# Nanobody variants against a Sphingomonas BLUF domain protein

Our target was a BLUF domain-containing protein from Sphingomonas, or possibly one domain of it: MQIIIYISRAKQNFTSGDLADLRDLADARNRSEDITGLLLSDGTRFIQALEGDAAAVQTVMDRIAKDPRHNNISYFRPITTNYRQFGKWTTEYLDERDLCEGRGFFDCVMRHVADVECDSIKAAFIGFAALSLSR

The starting nanobody had this sequence: QVQLVETGGGLVQPGGSLRLSCTASGFTFSSFGMHWVRQAPGKGLEWLSGINGGGSRTFYADSVKGRFTISRDNAKNTLYLQMNSLQPDDTAVYFCAKEPDFEVKEIEIYWGQGTQVTVSS

Structure prediction before any mutation:
Amino acid sequence: MQIIIYISRAKQNFTSGDLADLRDLADARNRSEDITGLLLSDGTRFIQALEGDAAAVQTVMDRIAKDPRHNNISYFRPITTNYRQFGKWTTEYLDERDLCEGRGFFDCVMRHVADVECDSIKAAFIGFAALSLSR
Amino acid sequence: QVQLVETGGGLVQPGGSLRLSCTASGFTFSSFGMHWVRQAPGKGLEWLSGINGGGSRTFYADSVKGRFTISRDNAKNTLYLQMNSLQPDDTAVYFCAKEPDFEVKEIEIYWGQGTQVTVSS
């Protein structure tokens, strides 16, 4: 499996409703290409992991790189795994005032990566959660 | 180059306390948040606590809230973890981690070498 992880800056005024709209557009496409992963936004930034076949992941990432909803894309070192790390493709909007599933912000993020075995993937999402709270 | 060195681990009895230190170099320490994570034998990485660059905000996993205290001394480039009420399930290698630098195009994750904590009855 190939995994690409990126972080980017969202365009001004990105909301949880905007993330729900993006999820609705992307869910069917990602399922049809057997792409799993996680997309988080805090309204200021995105972090996303994309996991799947190398060609499919790269095609989706090329489309994402041109998406006008964000800019200033930075990449983590690409990851190759023998095992799929994510069971499905999911999204989450991080708001410190809106507890995720009644849980604390960090605990919510950690639940989304709980079954991930690769430490580099966990570290990336931990770093994003910390950055979002430091605002 | 970023370096993180953890110290202060060791053998402690259940109910005991330890204070871990992490000395940082190679970056502007006060500009970045820092974290403590651990890895128990045969288990994956577990996030424990985080602190922002200035030290004004701290964050804890539910599993350690009330027992562990994160702090930093920016004058000494040092991160701390005070661990109280230790139990055998706290046995792990403990790592400090630097918040990623998002100003670069290719992001790196930095950890220390880790320090072993063993809680044995």
């Amino acid at each position: 499996m190939q995994i690409i992880i990126y972080i980017s800056r969202a365009k001004q005024n990105f909301t949880s409703g905007d993330l729900a709209d993006l999820r609705d557009l992307a869910d069917a496409r990602n399922r049809s290409e057997d792409i799993t992963g996680l997309l988080l936004s805090d309204g200021t930034r995105f972090i996303q992991a994309l996991e799947g076949d190398a060609a499919a992941v790269q095609t989706v990432m090329d489309r994402i790189a041109k998406d006008p909803r964000h800019n200033n894309i930075s990449y983590f070192r690409p990851i190759t795994t023998n095992y799929r790390q994510f069971g499905k493709w999911t999204t989450e909007y991080l708001d410190e005032r809106d507890l995720c599933e009644g849980r604390g912000f960090f605990d919510c993020v950690m639940r989304h990566v709980a079954d991930v075995e690769c430490d580099s993937i966990k570290a990336a999402f931990i770093g994003f959660a910390a950055l979002s709270l430091s605002r | 180059q970023v370096q993180l060195v953890e110290t202060g681990g060791g053998l402690v009895q259940p109910g005991g306390s330890l204070r871990l230190s992490c000395t940082a170099s190679g970056f502007t320490f006060s500009s970045f948040g820092m974290h403590w994570v651990r890895q128990a034998p045969g288990k994956g990485l577990e996030w424990l606590s985080g602190i922002n660059g200035g030290g004004s905000r701290t964050f804890y996993a539910d599993s350690v809230k009330g027992r562990f205290t994160i702090s930093r001394d920016n004058a000494k480039n040092t991160l701390y973890l005070q661990m109280n009420s230790l139990q055998p399930d706290d046995t792990a290698v403990y790592f400090c981690a630097k918040e990623p630098d998002f100003e670069v195009k290719e992001i790196e994750i930095y950890w220390g070498q880790g320090t072993q904590v063993t809680v044995s009855s």

Numbering runs sequentially along each chain, with no antibody scheme. Every structure and binding outcome here came from computation rather than experiment.

Let us look at the site. On one side, the nanobody's CDR3 loop ran along target residues Ser74 to Arg77. Binder Val104, Lys105 and Ile107 made hydrogen bonds there through their backbones, and binder Glu108 formed a salt bridge with Arg77. Next came a largely nonpolar surface, formed by the target's strand residue Ile7, loop residue Phe76 and helical residues Ala123, Gly127 and Leu131. Binder Pro100, Phe102, Ile107 and Ile109 lay against it. The framework, CDR1 and CDR2 met more of the target's helical surface, including Ile126 and Leu133.

Each variant was compared with its parent, the best design up to that point.

## V104Y and K105N

We begin with V104Y and K105N, which together were predicted to weaken binding greatly. In the parent, binder Val104 and Lys105 made backbone hydrogen bonds to target Ser74 and Tyr75. The variant could not be placed reliably, so we have no new contacts to inspect and cannot divide the blame. Neither mutation was kept.

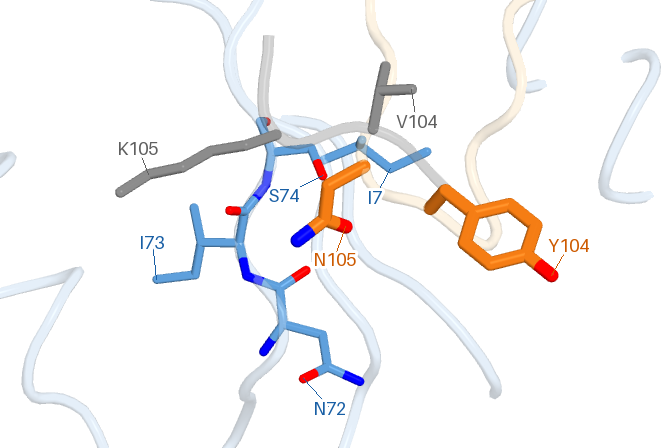
K105N and V104Y are laid onto the parent's pose near target Ile7, Asn72, Ile73 and Ser74, with old side chains gray, new ones orange and target residues blue. Here and below, any dashes link polar atoms that lie close in one sampled model; the description keeps to bonds found in a majority of the models.

## F102Y and I109L

Pairing F102Y with I109L gave a predicted loss, and the parent stayed. Binder Phe102 had rested on target Ile7, Gly127 and Leu131, and binder Ile109 on Phe76 and Ala123. No dependable pose emerged. An added hydroxyl or a shifted branch point may have fitted this nonpolar surface poorly.

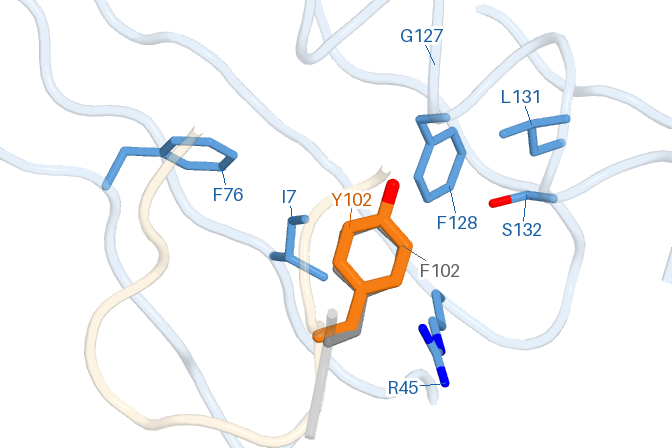
F102Y is shown among target residues including Ile7, Arg45, Phe76, Gly127 and Leu131.

## K105Y and I109Y

With K105Y and I109Y, predicted binding was sharply reduced. The parent's backbone bond from Lys105 to target Tyr75, and its Ile109 contacts with target Phe76 and Ala123, could not be followed into the variant, whose placement was uncertain. Tyrosine may have been too bulky at either position. The pair was dropped.

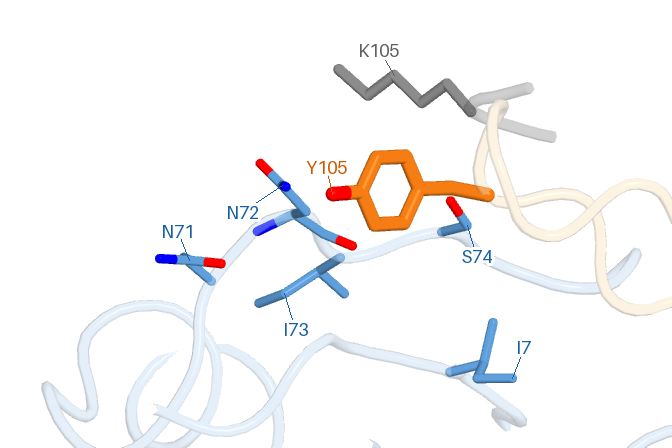
K105Y is overlaid on the parent's pose beside target Ile7 and Asn71 to Ser74.

## I107F and E108R

The variant carrying I107F and E108R was far inferior by the score and was set aside. Binder Ile107 had nestled against target Ile7, Ser74, Tyr75 and Phe76, while Glu108 paired with target Arg77. Plausibly the ring crowded that space, or the new arginine repelled Arg77, but there was no trustworthy pose to check.

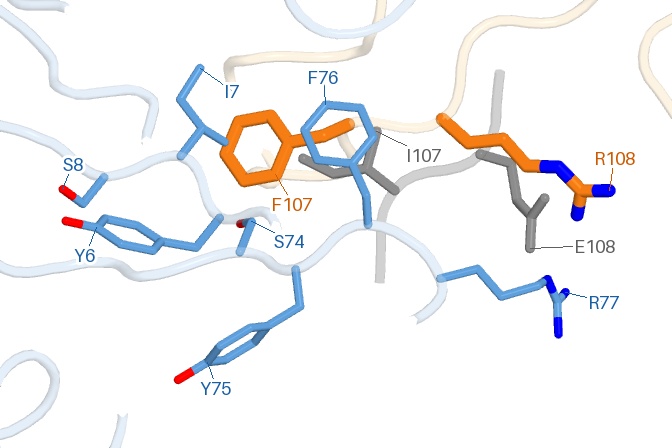
I107F and E108R are placed on the parent's pose near target Ile7 and Ser74 to Arg77.

## K105E

On its own, K105E was predicted to diminish binding severely, and it was not retained. Binder Lys105 had bonded to target Tyr75 backbone to backbone, which glutamate could also do in principle, yet the variant found no convincing pose. That contact therefore does not explain the loss. The side chain evidently mattered, perhaps through its charge or its influence on loop shape.

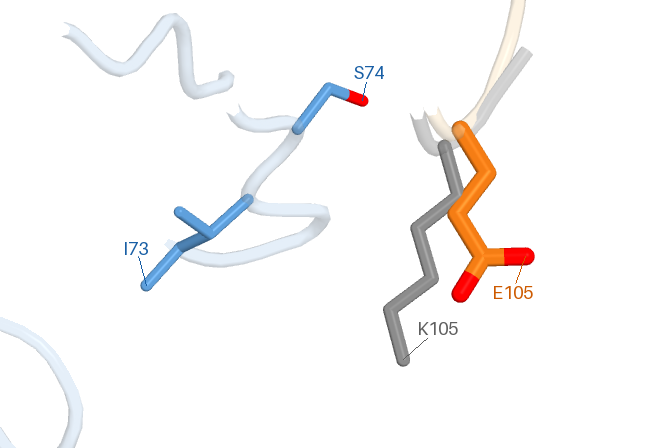
K105E appears beside target Ile73 and Ser74.

## F102L and I107Q

Next came F102L with I107Q, a pair predicted to strengthen binding. Binder Leu102 kept the phenylalanine's contacts with target Ile7 and Leu131 and exchanged Gly127 for Arg45. Binder Gln107 gave up some of the isoleucine's packing, including on target Ile7, but retained Phe76 and the backbone bond to Tyr75, and added a hydrogen bond to Ser74. Binder Pro100 also reached target Leu131.

A smaller hydrophobe may have let the loop settle differently, and an amide is a natural partner for serine. We cannot credit either mutation alone. Both passed into the new parent.

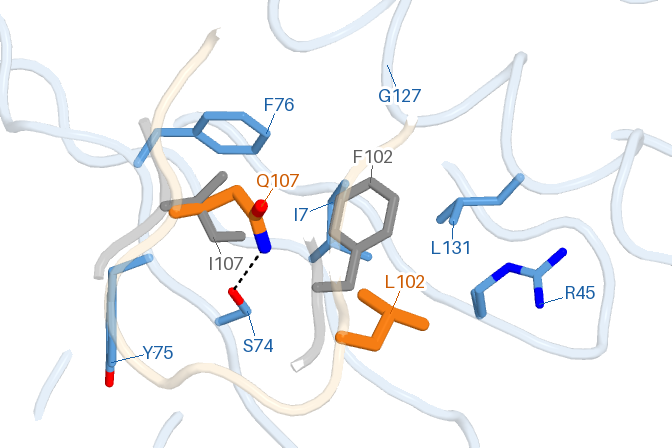
I107Q and F102L are shown with target Ile7, Arg45, Ser74 to Phe76, Gly127 and Leu131.

## V104Q and Q107I

Combining V104Q with the reversion Q107I produced a large predicted loss, so the parent stood. Binder Val104 and Gln107 had both hydrogen-bonded to target Ser74, the valine through its backbone. The variant had no reliable pose. Since isoleucine had sat at 107 in the starting complex, suspicion falls more on V104Q, although it was not tested alone.

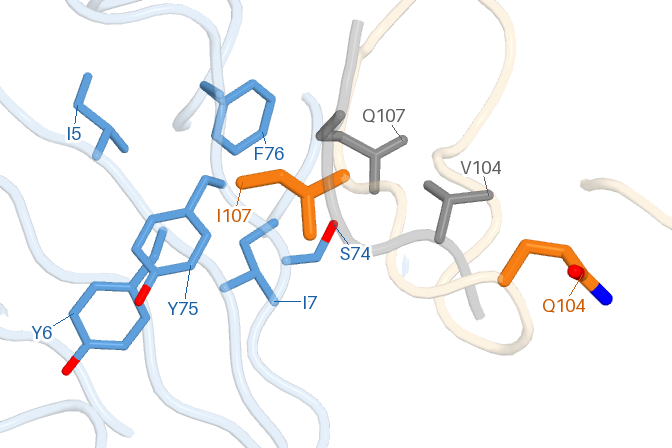
Q107I and V104Q are superimposed on the parent's pose near target Ile5 to Ile7 and Ser74 to Phe76.

## N52W

Over in CDR2, N52W was predicted to weaken binding drastically and was discarded. Binder Asn52 had only grazed target Leu133, and the tryptophan variant could not be positioned with confidence. A light contact need not mean spare room: the large indole may have clashed with the target or disturbed the nanobody's own loops.

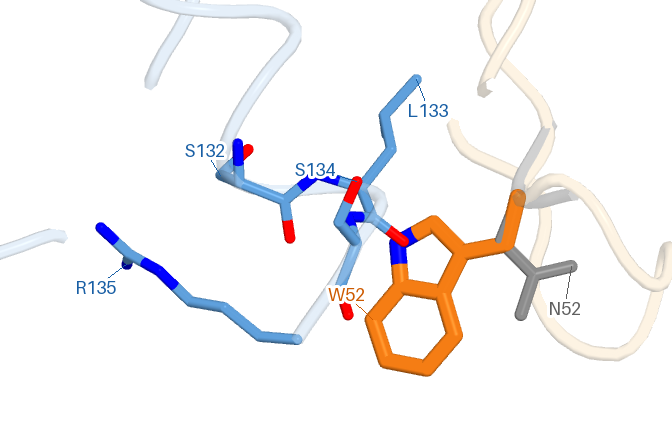
N52W is laid onto the parent's pose next to target Ser132 to Arg135.

## E106Y

Back in CDR3, E106Y brought a predicted gain. Binder Glu106 had merely brushed target Ser74 and Tyr75, whereas Tyr106 lay against Tyr75, and the neighboring binder Lys105 now did so too. Better packing around that target ring may have helped, as may the removal of a charge that had no salt-bridge partner on the target. This variant became the parent.

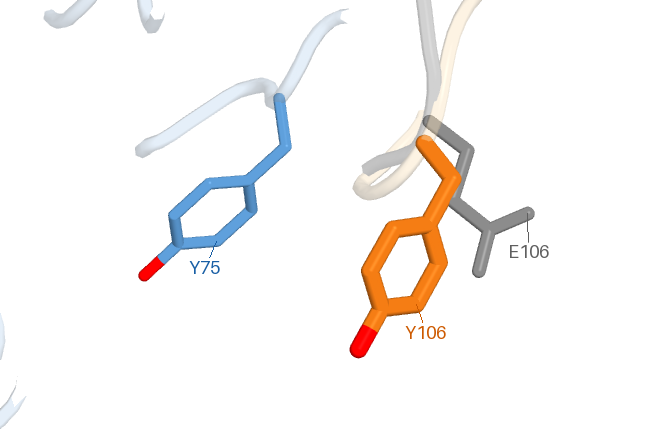
E106Y is shown with target Tyr75.

## F59Y and Y106V

Predicted binding was reduced when F59Y was joined by Y106V. Binder Tyr59 rested on target Leu133 as phenylalanine had. Binder Val106, however, made only glancing contact with target Ser74 and Tyr75, and Lys105 lost its packing against that ring. New contacts from binder Pro100 to target Ile7 and binder Glu108 to target Arg77 apparently did not compensate. The contacts point toward position 106, and the parent was retained.

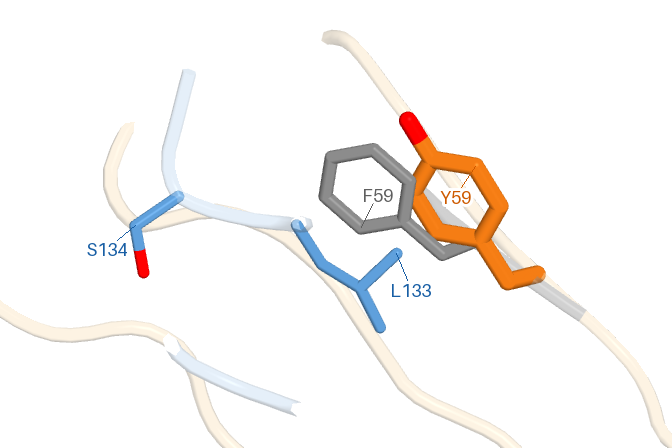
F59Y is drawn beside target Leu133 and Ser134.

## P100F

The single mutation P100F was predicted to boost binding. Binder Pro100 had touched target Gly127 and Leu131. Phe100 kept both and extended to Ile7, Phe76 and Ala124, while binder Trp47 gained contact with target Leu133.

Notice how small glycine and alanine are. On a helix they can leave a hollow between larger nonpolar neighbors, and the phenyl ring seems to have filled that space better than proline. The mutation was carried forward.

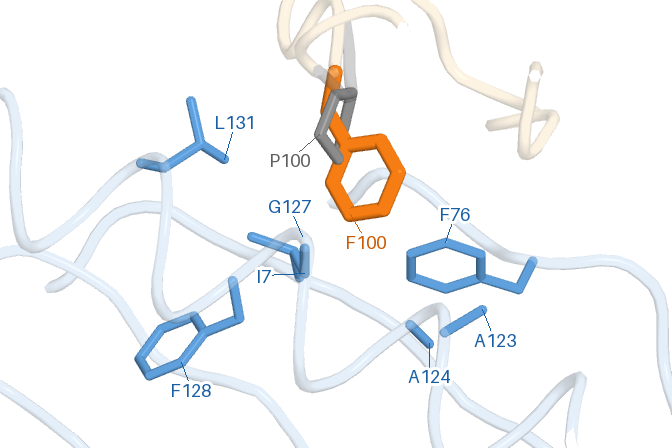
P100F is shown amid target Ile7, Phe76, Ala123, Ala124, Gly127, Phe128 and Leu131.

## F59G and E108S

After F59G and E108S, predicted binding was essentially unchanged. Binder Gly59 kept little of the ring's contact with target Leu133, and Ser108 offered nothing steady in place of the salt bridge to target Arg77. Binder Trp47 and Phe100 also lost touch with target Leu133 and Leu131, respectively. The contacts do not explain so neutral a result, unless those interactions contributed little. The parent stayed.

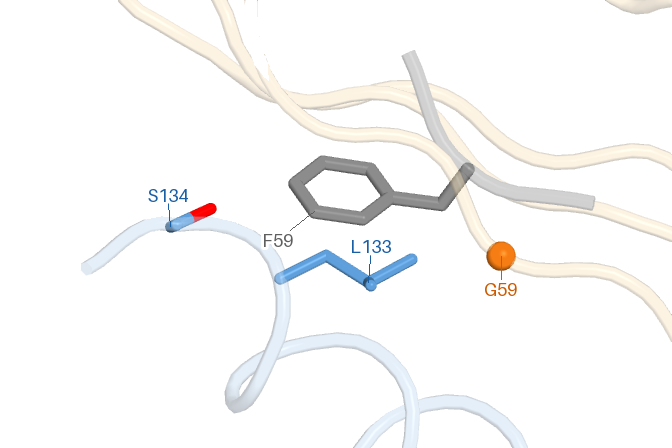
F59G appears next to target Leu133 and Ser134.

## Y106I

The Y106I variant was about level by the score and was not adopted. In this parent's model, binder Tyr106 only skimmed target Ser74 and Tyr75. Isoleucine did likewise, though binder Lys105 stopped packing against Tyr75. An aromatic ring at 106 thus seemed dispensable here, and the earlier gain may have owed something to removing glutamate.

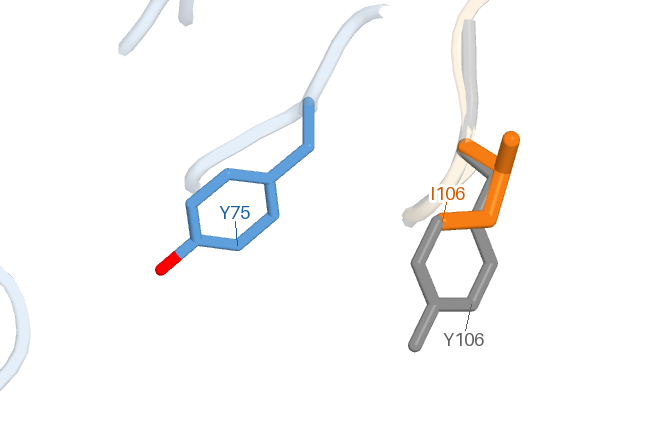
Y106I is drawn with target Tyr75.

## F59Y

Taken alone, F59Y gave neither a clear predicted gain nor a loss. Binder Tyr59 preserved the packing against target Leu133 and added a hydrogen bond to its backbone, perhaps merely replacing bonds to water. This supports Y106V as the cause of the earlier paired loss, though the parent had since changed. Phe59 remained.

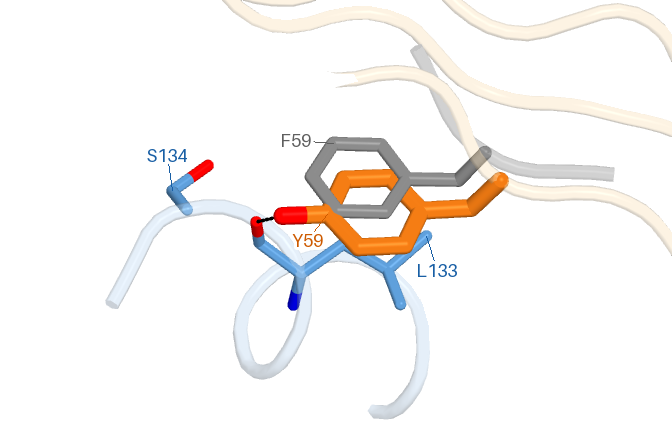
F59Y is shown alongside target Leu133 and Ser134.

## F100L and Q107I

Together, F100L and Q107I left predicted binding about the same. Binder Leu100 held only target Phe76 and Gly127 from the phenylalanine's broader footprint. Binder Ile107 lost the hydrogen bond to target Ser74 but packed more widely, reaching Ile7, and the backbone of binder Leu102 picked up a bond to Ser74. These changes may have offset one another. The parent was kept.

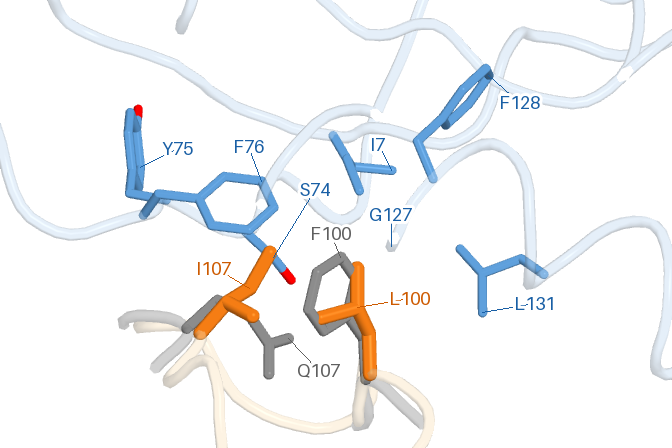
F100L and Q107I are shown with target Ile7, Ser74 to Phe76, Gly127, Phe128 and Leu131.

## L102Y and K105I

The combination of L102Y and K105I was inferior by the score and was dropped. Binder Tyr102 retained the leucine's contacts with target Ile7, Arg45 and Leu131, adding Arg9 and a hydrogen bond to Arg45. Binder Ile105 kept the backbone bond to target Tyr75 but lost the packing, and binder Trp47 parted from target Leu133. Either mutation could have been responsible, since tyrosine at 102 and replacements of Lys105 had both featured in earlier losses.

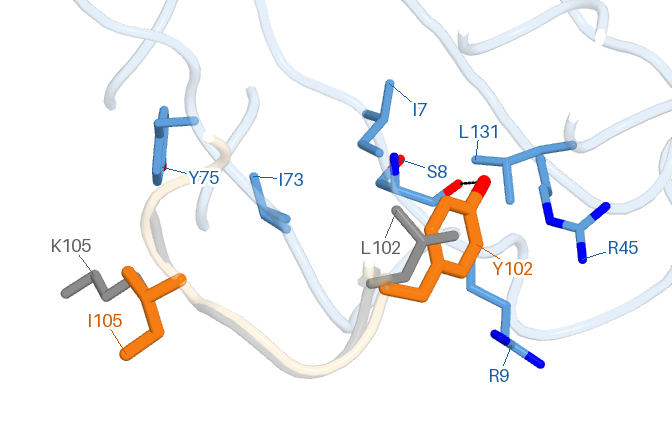
L102Y and K105I appear among target Ile7 to Arg9, Arg45, Ile73, Tyr75 and Leu131.

## F100Y and Q107I

Introducing F100Y with Q107I made little difference to predicted binding. Binder Tyr100 kept most of the phenylalanine's contacts, lost target Leu131, and hydrogen-bonded to the backbone of target Ala123 and Ala124. Binder Ile107 again traded its bond to target Ser74 for wider packing, while binder Leu102 gained a backbone bond to that serine. The hollow apparently tolerated a hydroxyl that had partners, but the parent stood.

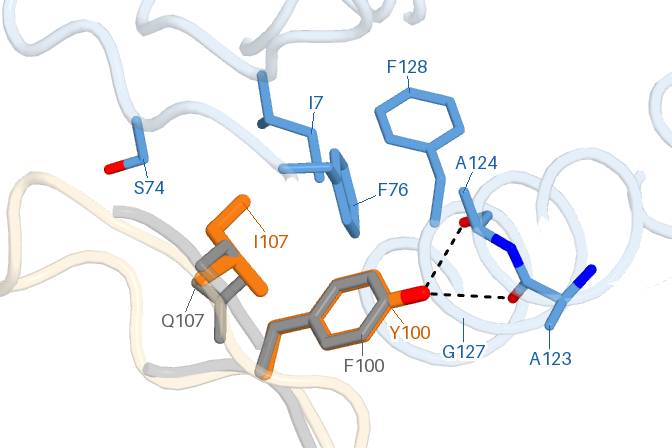
F100Y and Q107I are drawn with target Ile7, Ser74, Phe76, Ala123, Ala124, Gly127 and Phe128.

## The resulting design

The best design overall carried P100F, F102L, E106Y and I107Q, all in CDR3. It was far superior to the start by the score, and its interface was predicted with confidence.

Its sequence was: QVQLVETGGGLVQPGGSLRLSCTASGFTFSSFGMHWVRQAPGKGLEWLSGINGGGSRTFYADSVKGRFTISRDNAKNTLYLQMNSLQPDDTAVYFCAKEFDLEVKYQEIYWGQGTQVTVSS

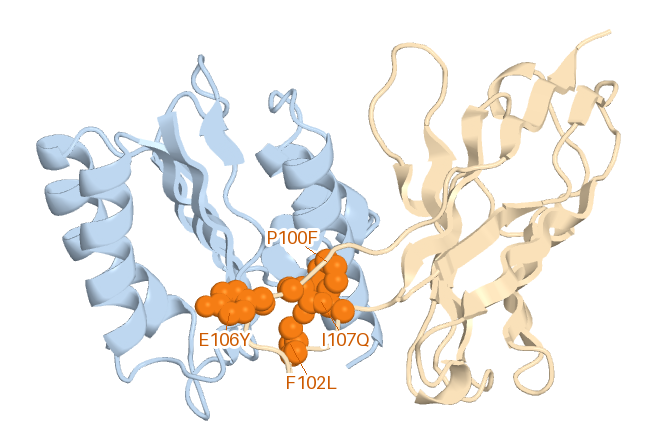
The whole final complex is shown with the target pale blue, the binder pale orange and the side chains that differ from the start as orange spheres.

So what did this target want? The predictions favored a large nonpolar side chain at binder position 100, facing target Ile7, Phe76 and the helix around Gly127. Phenylalanine served, and leucine or tyrosine did about as well alongside Ile107. They also favored leucine at 102 paired with glutamine at 107, and tyrosine or isoleucine at 106. Around these, binder Ile109, Leu45, Trp47 and Trp111 supplied hydrophobic contacts with the target's helical surface, though those framework residues were never varied.

Along the target's Ser74 and Tyr75, the predictions favored keeping binder Val104 and Lys105 with their backbone hydrogen bonds. Binder Phe59 and Glu108 appeared more forgiving. The clearest things to avoid were glutamate at 105 and tryptophan at 52. Tyrosine at 102, valine at 106, phenylalanine at 107, arginine at 108 and replacements of Val104 or Ile109 also accompanied predicted losses, but each was seen only alongside another mutation.